# Mutating a minibinder against a Burkholderia DUF3016 protein

A phenylalanine, large, flat and nonpolar, sits on a β-strand of the target, a DUF3016 domain-containing protein from Burkholderia. Around it, the site mixes other hydrophobic side chains with positively charged ones.

Target sequence, possibly one domain of the protein: MATSATMEPGDGQAGMLTYRDLCEAQARSEERAIASGREIRRQLPLFVEGYADFIDAPRSTYEADDGSLREHVRLVQVLSAAPPREASMRGGGAGEAVGLDEHGMVWFELELALRIDGGAGGTSIHRFRIGMKLVRDRIFVFFPRSRKTISAERSRDAYDYGEAYLEINRAVLESMESGFPLWSRQ

Starting binder, 65 residues: MEEYSDEELERMVKKLREKFGLDVEDIKEILKNSPGFLLILVGEFDRPLTDRDIERLREIARRYR

Structure prediction before any mutation:
């Protein structure tokens, strides 16, 4: 069995990095960020639709308070990873253009509308801010309120989000219990 | 800046491997591109990783291979 060589000759040396070398490294980094953001954006509607399937949500729309027709489970928005739009300046960060934050996460909001008695008993709206990051063949789904991170492994061309959907269900149930009165607090 | 102890860094790597099934290449990619995300995954530590902590984590991760 051949012994692997020691570290490459350049490991102990900084090497002579030129301005051009730095630009090329930056360009490769930006290409990876663009690809990551693109894949995550492709996954968001699949994630949301998969949750609707997971809980067997009604496929019909309902009329919201503003008169718009809405699905019972929907992607409300994809949050920018970059600073607010008014402060958005491109310092060459392609990942920011595709909505990645400084950790390479895309943030989005998922909304679940629970209609009691077909709407006669009211509609309860639950919104969750969720982060998503791609690392090689895994997507991590991050729930900031519970500080939980769920990994979804790739199987062929799909990711198994089942554990993340269970966490959404837990968050919905906990949201229902958050109505404890605050009047004792003053 | 205060560095993490060897024991703390070992726990970080162990948790990444046991909880998330991450291998050396996964950990190296996180450390290369977003070391702060490593702390988010581990969840037990709030002090930022220094550059030296990052290099030590790479060495520790290699030993598990």
């Amino acid at each position: 069995m051949a012994t692997s060589a020691t570290m490459e000759p350049g490991d102990g040396q900084a090497g002579m990095l030129t301005y051009r070398d730095l630009c090329e490294a930056q360009a490769r980094s930006e290409e990876r960020a663009i690809a990551s953001g693109r894949e995550i954006r492709r996954q968001l509607p699949l994630f949301v639709e998969g949750y609707a399937d997971f809980i067997d949500a009604p496929r019909s729309t309902y009329e919201a308070d503003d008169g718009s027709l809405r699905e019972h489970v929907r992607l409300v928005q994809v949050l920018s990873a970059a600073p607010p739009r008014e402060a958005s300046m491109r310092g060459g960060g392609a990942g920011e253009a595709v909505g990645l934050d400084e950790h390479g996460m895309v943030w989005f909001e998922l909304e679940l509308a629970l209609r009691i008695d077909g709407g006669a008993g009211g509609t309860s709206i639950h919104r969750f801010r969720i982060g998503m990051k791609l690392v090689r063949d895994r997507i991590f789904v991050f729930f900031p309120r519970s500080r939980k991170t769920i990994s979804a492994e790739r199987s062929r061309d799909a990711y198994d989000y089942g554990e993340a959907y269970l966490e959404i269900n837990r968050a919905v149930l906990e949201s229902m219990e958050s109505g404890f009165p605050l009047w004792s607090r003053q | 800046m205060e560095e993490y102890s060897d024991e703390e860094l070992e726990r970080m790597v162990k948790k990444l491997r046991e909880k998330f099934g991450l291998d050396v290449e996964d950990i190296k990619e996180i450390l290369k591109n977003s070391p702060g995300f490593l702390l988010i995954l581990v969840g037990e530590f709030d002090r930022p990783l220094t550059d030296r902590d990052i290099e030590r984590l790479r060495e520790i991760a290699r030993r598990y291979r």

All structures and binding effects here are computed predictions, not experimental results. Each candidate mutates the binder and is compared with the current lead, the best design so far. The starting design, which has no reliably predicted position on the target, is the initial lead.

## Ser34Asn + Ile40Tyr

The first candidate enlarges Ser34, in a loop, and makes Ile40, in helix 3, aromatic. Neither has assignable contacts yet. Predicted binding is reduced. The candidate also lacks a settled position, so contacts cannot explain the loss.

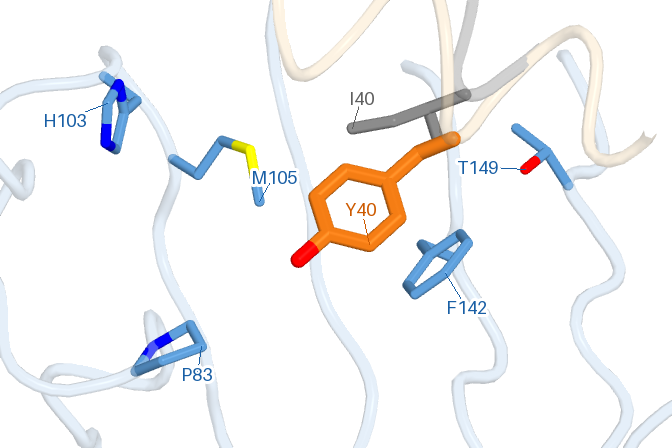
Ile40Tyr with target Pro83, His103, Met105, Phe142 and Thr149; close-ups show the old side chain in gray, the new one in orange and target residues in blue. Dashes in these pictures mark polar contacts in a single prediction; a bond that most other predictions lack is treated as absent in the text.

## Phe20Tyr + Gly36Glu

Phe20 in helix 1 gains a hydroxyl and Gly36 in helix 3 an acidic side chain, again with no known partners. The pair is predicted to destabilize the complex. Placement stays uncertain, leaving the cause open.

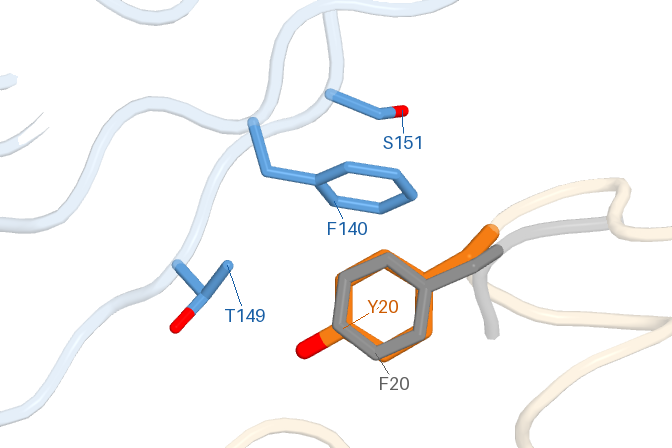
Phe20Tyr with target Phe140, Thr149 and Ser151.

## Asn33Asp + Phe45Met

Asn33 in helix 2 becomes negatively charged, and the ring of loop residue Phe45 becomes a flexible chain. Their original contacts are likewise undefined. The result is a large predicted gain, and this candidate becomes the current lead.

The binder now takes a defined position, with Asp33 grazing target Arg32 and Met45 grazing target Arg147. An acid plausibly suits an arginine neighbor, but such light contacts hardly explain the gain, and neither mutation can be credited alone.

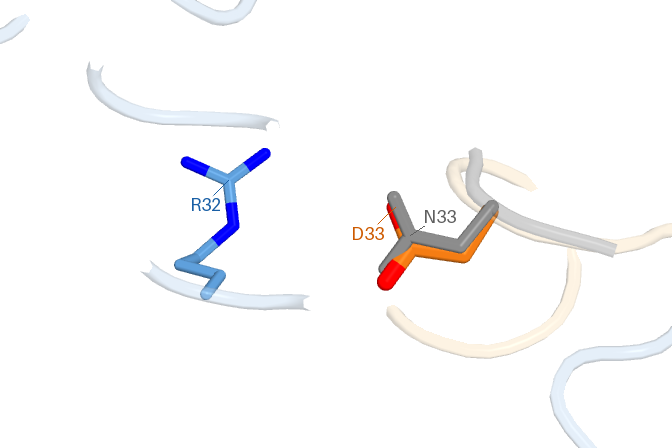
Asn33Asp with target Arg32.

## Leu22Gly + Phe37Gln

Loop residue Leu22 rests against target Arg138 and Phe140, while Phe37 in helix 3 lies against target His103, Met105, Lys133 and Phe140. With glycine and glutamine in their places, predicted binding is greatly reduced, and the binder loses its defined position. Both mutations strip nonpolar surface from around target Phe140, a likely cause, though their shares are unknown.

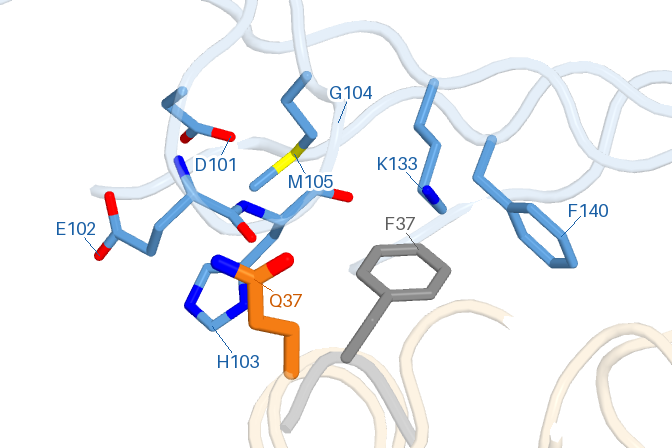
Phe37Gln, laid onto the earlier design's pose, with target residues including His103, Met105, Lys133 and Phe140.

## Ile40Tyr

Ile40 touches target His103 and Phe142 in the current lead. Tyrosine here gives a predicted loss. It keeps those partners, reaches target Met105 and adds a backbone hydrogen bond to target Thr149, but binder Phe37 loses touch with target His103. In this setting, the ring may gain its contacts at a neighbor's expense.

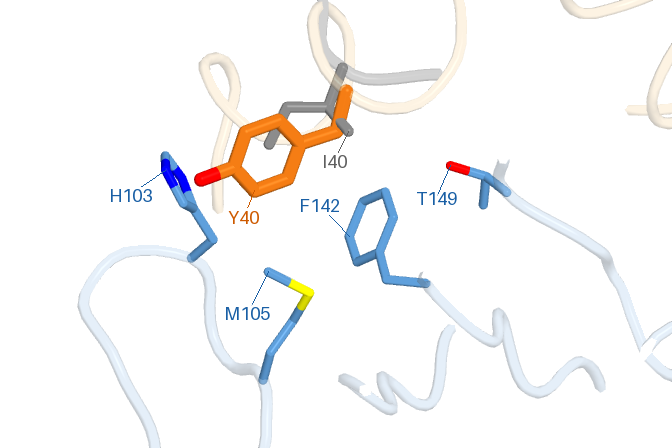
Ile40Tyr with target His103, Met105, Phe142 and Thr149.

## Ile40Phe

The same isoleucine, against target His103 and Phe142, now becomes a ring without a hydroxyl. This is predicted to destabilize the complex strongly. Phe40 meets target His103, Met105 and Phe142 as tyrosine does, but lacks the hydrogen bond to Thr149. Aromatic bulk alone appears insufficient.

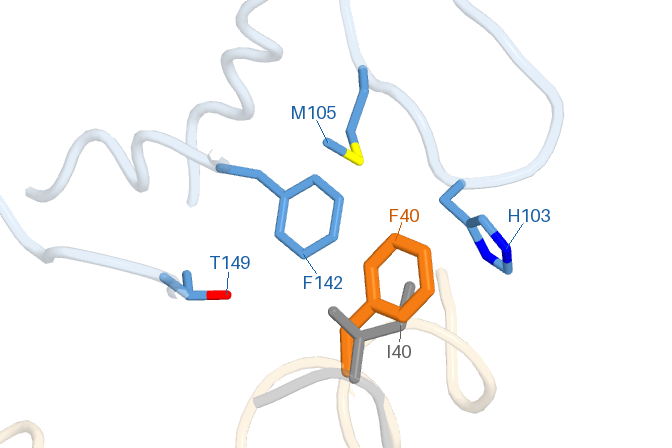
Ile40Phe with target His103, Met105, Phe142 and Thr149.

## Ile30Leu

Ile30 in helix 2 sits against target Val135, and leucine merely moves its branch point one carbon outward. Predicted binding is sharply reduced, with no dependable placement left. Since size and hydrophobicity are conserved, shape probably matters, either against the valine or within the binder's own fold.

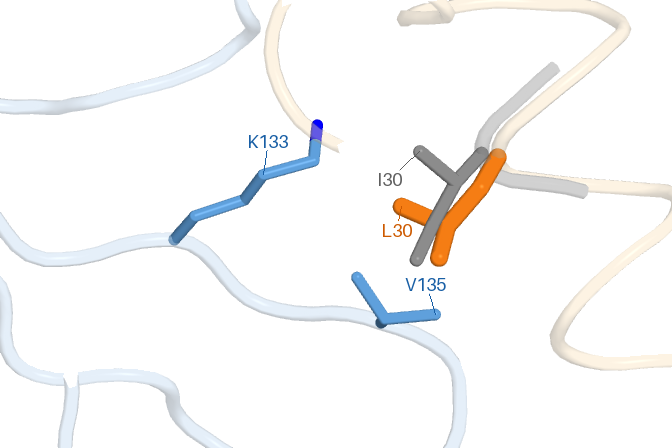
Ile30Leu with target Lys133 and Val135.

## Glu29Leu + Phe37Tyr

Glu29 in helix 2 lies along target Val135 and Arg136, and Phe37 meets target His103, Met105, Lys133 and Phe140. Mutating both brings a large predicted loss and leaves the binder's position unresolved. Leucine removes a negative charge beside an arginine, while tyrosine may push a hydroxyl into a close nonpolar fit. Either could be responsible.

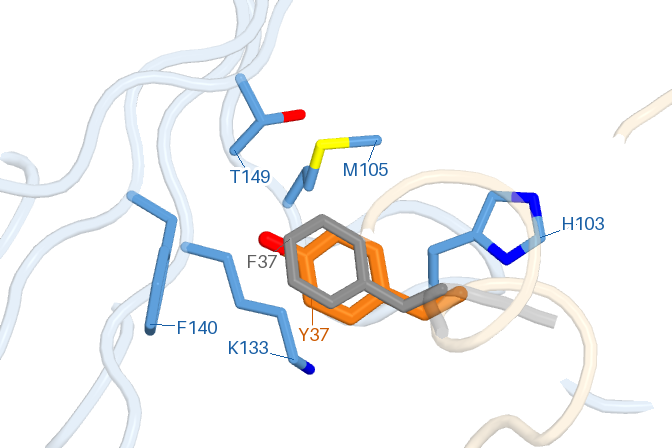
Phe37Tyr with target His103, Met105, Lys133, Phe140 and Thr149.

## Phe20Leu

Phe20 lays its ring against target Phe140 and Thr149, and its backbone hydrogen-bonds to target Arg138. With leucine, predicted binding is reduced. The hydrogen bond, which does not need the side chain, survives, but the packing disappears. Leucine seems too small to cover the same stretch of strand.

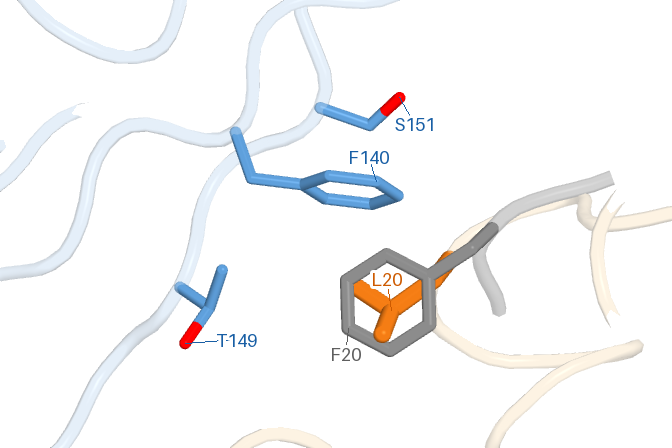
Phe20Leu with target Phe140, Thr149 and Ser151.

## Glu25Asp

Glu25 in helix 2 leans against target Arg136, and aspartate is one methylene shorter. Predicted binding is essentially unchanged, so the current lead keeps glutamate. Asp25 only brushes the arginine, suggesting that close packing matters little here, at least while the charge remains.

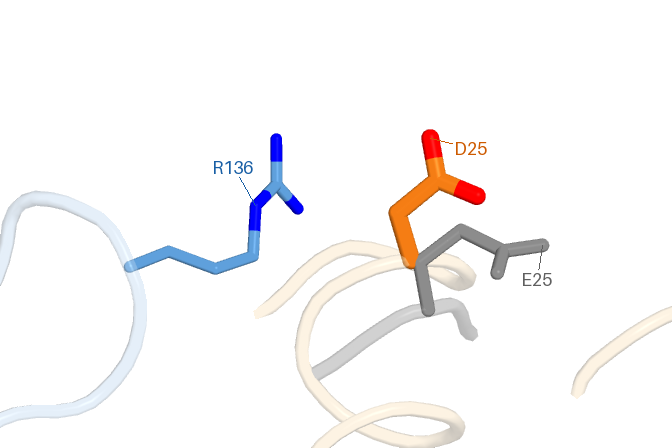
Glu25Asp with target Arg136.

## Leu16Ala + Lys32Glu

Leu16 in helix 1 has no persistent target contact, while binder Lys32 in helix 2 holds a positive charge near target Arg32. Predicted binding is improved, and both mutations enter the current lead.

Glu32 forms a salt bridge with that arginine, and Ala16 still has no lasting partner. Turning repulsion into attraction is the natural explanation, although the charge reversal is not tested alone.

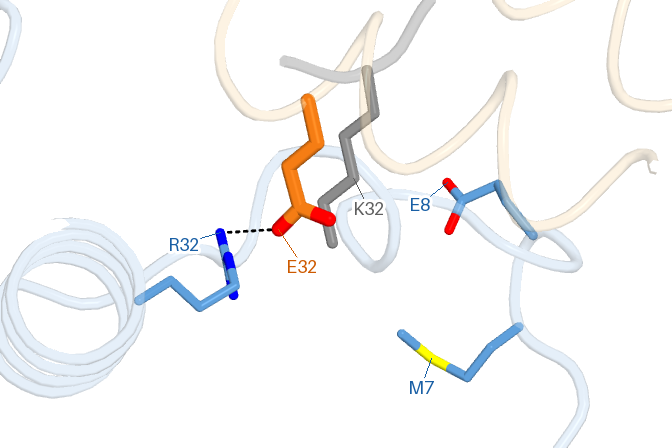
Lys32Glu with target Met7, Glu8 and Arg32.

## Glu25Gln + Asp33Tyr

Glu25 lies against target Arg136, and Asp33 by now forms a salt bridge with target Arg32. Neutral replacements for both are predicted to destabilize the complex greatly, and the binder no longer settles in one place. Lost attraction to the arginines is a likely cause, though tyrosine's bulk could contribute.

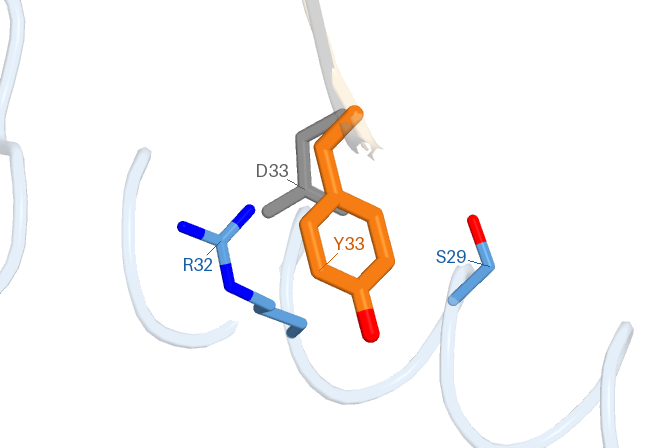
Asp33Tyr with target Ser29 and Arg32.

## Ser34Asn

Ser34 nestles against target His103 and hydrogen-bonds to its backbone and to target Lys133. Asparagine produces a predicted loss.

Asn34 keeps the packing and the lysine bond, but its other hydrogen bond shifts to the backbone of target Glu102. Elsewhere, binder Glu25 loses contact with target Arg136, and binder Asp26 loses its salt bridge to target Arg138. The larger side chain may nudge helix 2 out of place.

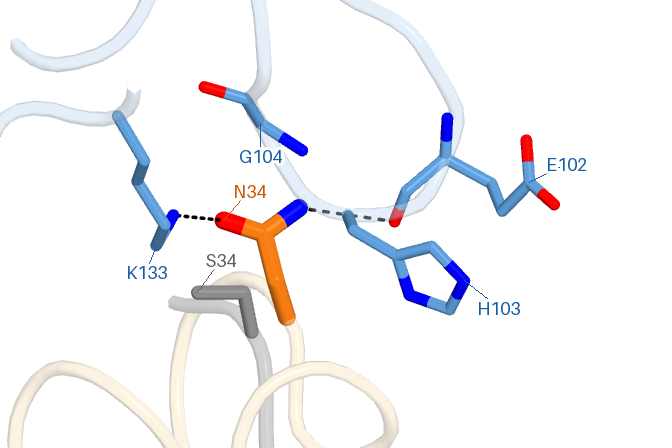
Ser34Asn with target Glu102, His103, Gly104 and Lys133.

## Ile40Tyr with Ala16 and Glu32 present

Ile40 still touches target His103 and Phe142 when tyrosine is tried again. Predicted binding is greatly improved, and Tyr40 joins the current lead.

As before, it adds target Met105 and the backbone hydrogen bond to target Thr149. This time binder Phe37 keeps target His103 and binder Phe20 gains target Ser151, although binder Leu22 leaves target Phe140. Only Leu16Ala + Lys32Glu separates this candidate from the earlier single tyrosine mutant, so that pair may seat the binder in a way that accommodates the ring. A mutation's predicted effect can reverse with its background.

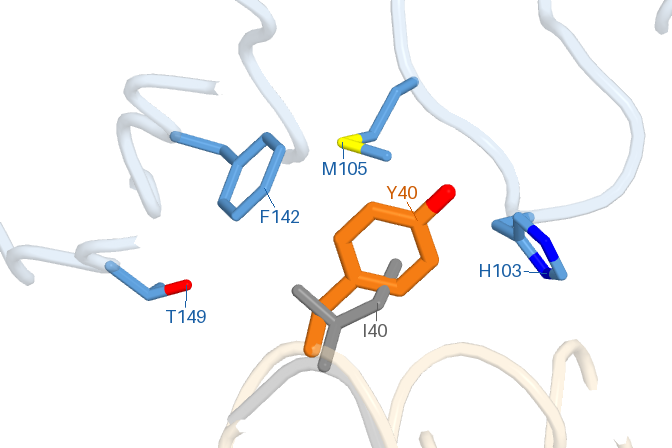
Ile40Tyr with target His103, Met105, Phe142 and Thr149.

## Ser34Asn + Tyr64Arg

Ser34 now touches target His103 and hydrogen-bonds to target Lys133, while Tyr64, in the terminal loop, has no lasting target contact. The pair gives a large predicted loss. Asn34 keeps serine's partners and Arg64 finds none, but binder Phe20 loses target Ser151. These small differences do not account for the size of the loss.

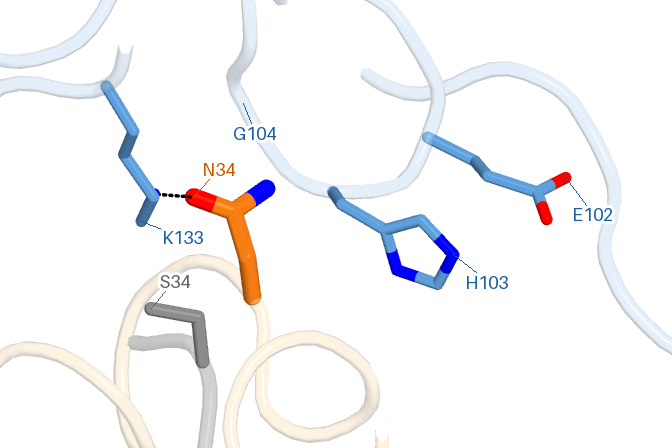
Ser34Asn with target Glu102, His103, Gly104 and Lys133.

## Arg11Glu + Ser34Asn

Arg11 in helix 1 makes no regular target contact, and Ser34 again starts beside target His103 and Lys133. Predicted binding is much reduced. Glu11 stays unengaged, and Asn34 touches the histidine but loses the lysine hydrogen bond, while binder Leu22 regains target Phe140. The missing bond may contribute, but the two mutations are not separated here.

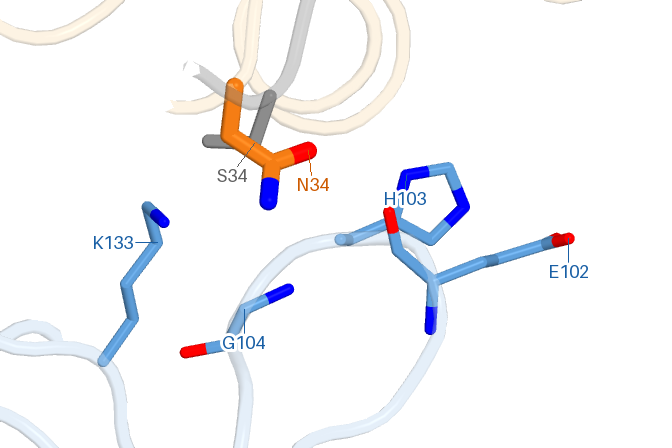
Ser34Asn with target Glu102, His103, Gly104 and Lys133.

## Ser34Asn with Tyr40 present

Ser34, against target His103 and bonded to target Lys133, is now mutated alone. Asparagine is predicted to destabilize the complex strongly.

It retains both contacts and adds a hydrogen bond to the backbone of target Glu102, while binder Leu22 regains target Phe140 and binder Phe20 loses target Ser151. The extra bond does not compensate, perhaps because the larger residue shifts the interface. Asparagine alone could therefore account for the losses in the two preceding candidates.

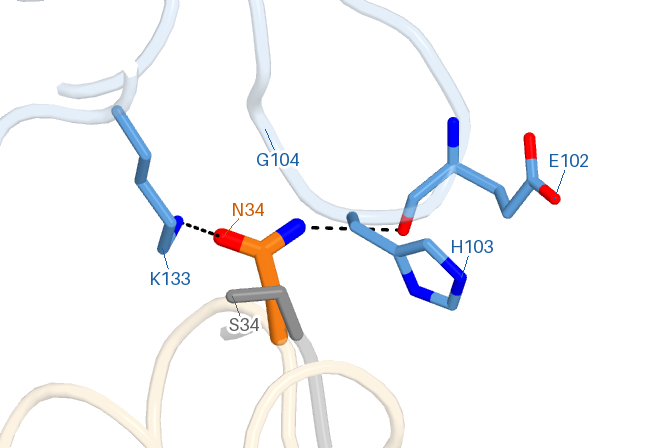
Ser34Asn with target Glu102, His103, Gly104 and Lys133.

## The resulting design

The best design carries Leu16Ala + Lys32Glu + Asn33Asp + Ile40Tyr + Phe45Met. Its predicted binding is greatly improved over the start, and its interface is modelled with confidence.

Final sequence: MEEYSDEELERMVKKAREKFGLDVEDIKEILEDSPGFLLYLVGEMDRPLTDRDIERLREIARRYR

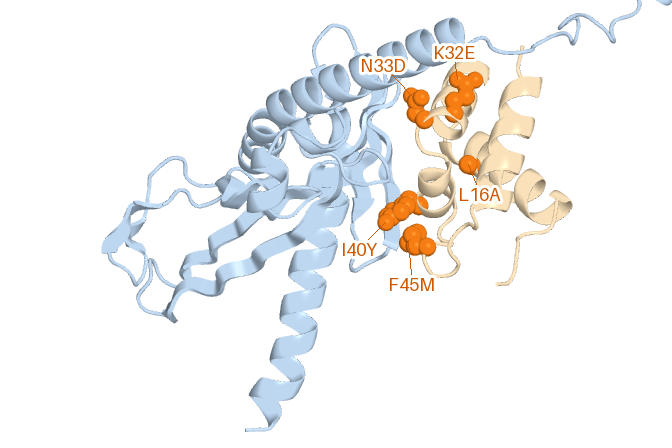
The whole final complex, with the target in pale blue, the binder in pale orange and side chains that differ from the start as orange spheres.

## What this target wants from a binder

The predictions favor aromatic and aliphatic side chains over the target's strands and adjoining loop. Binder Phe20, Phe37 and Leu41 gather around target Phe140, Ile30 fits target Val135, and Tyr40 covers target His103, Met105 and Phe142. Tyrosine at position 40 is favored only with Ala16 and Glu32 present. Binder Leu22 and Met45 add packing against target Arg138 and Arg147, respectively.

They also favor acids facing the target's arginines. Binder Asp23 and Asp26 pair with target Arg136, Asp26 also with Arg138, Asp33 with Arg32, and Asp46 with Arg147. Binder Glu25 and Glu29 flank target Arg136, and position 25 tolerates either acid. Several of these residues, like Leu41, are never mutated, so their support comes from the modelled structure alone.

The predictions argue against leucine at binder positions 20 and 30, phenylalanine at 40 and asparagine at 34, where the smaller serine suits target His103 and Lys133. Paired mutations also caution against a positive charge at binder position 32, polar replacements for Phe37 and neutralizing the acids of helix 2.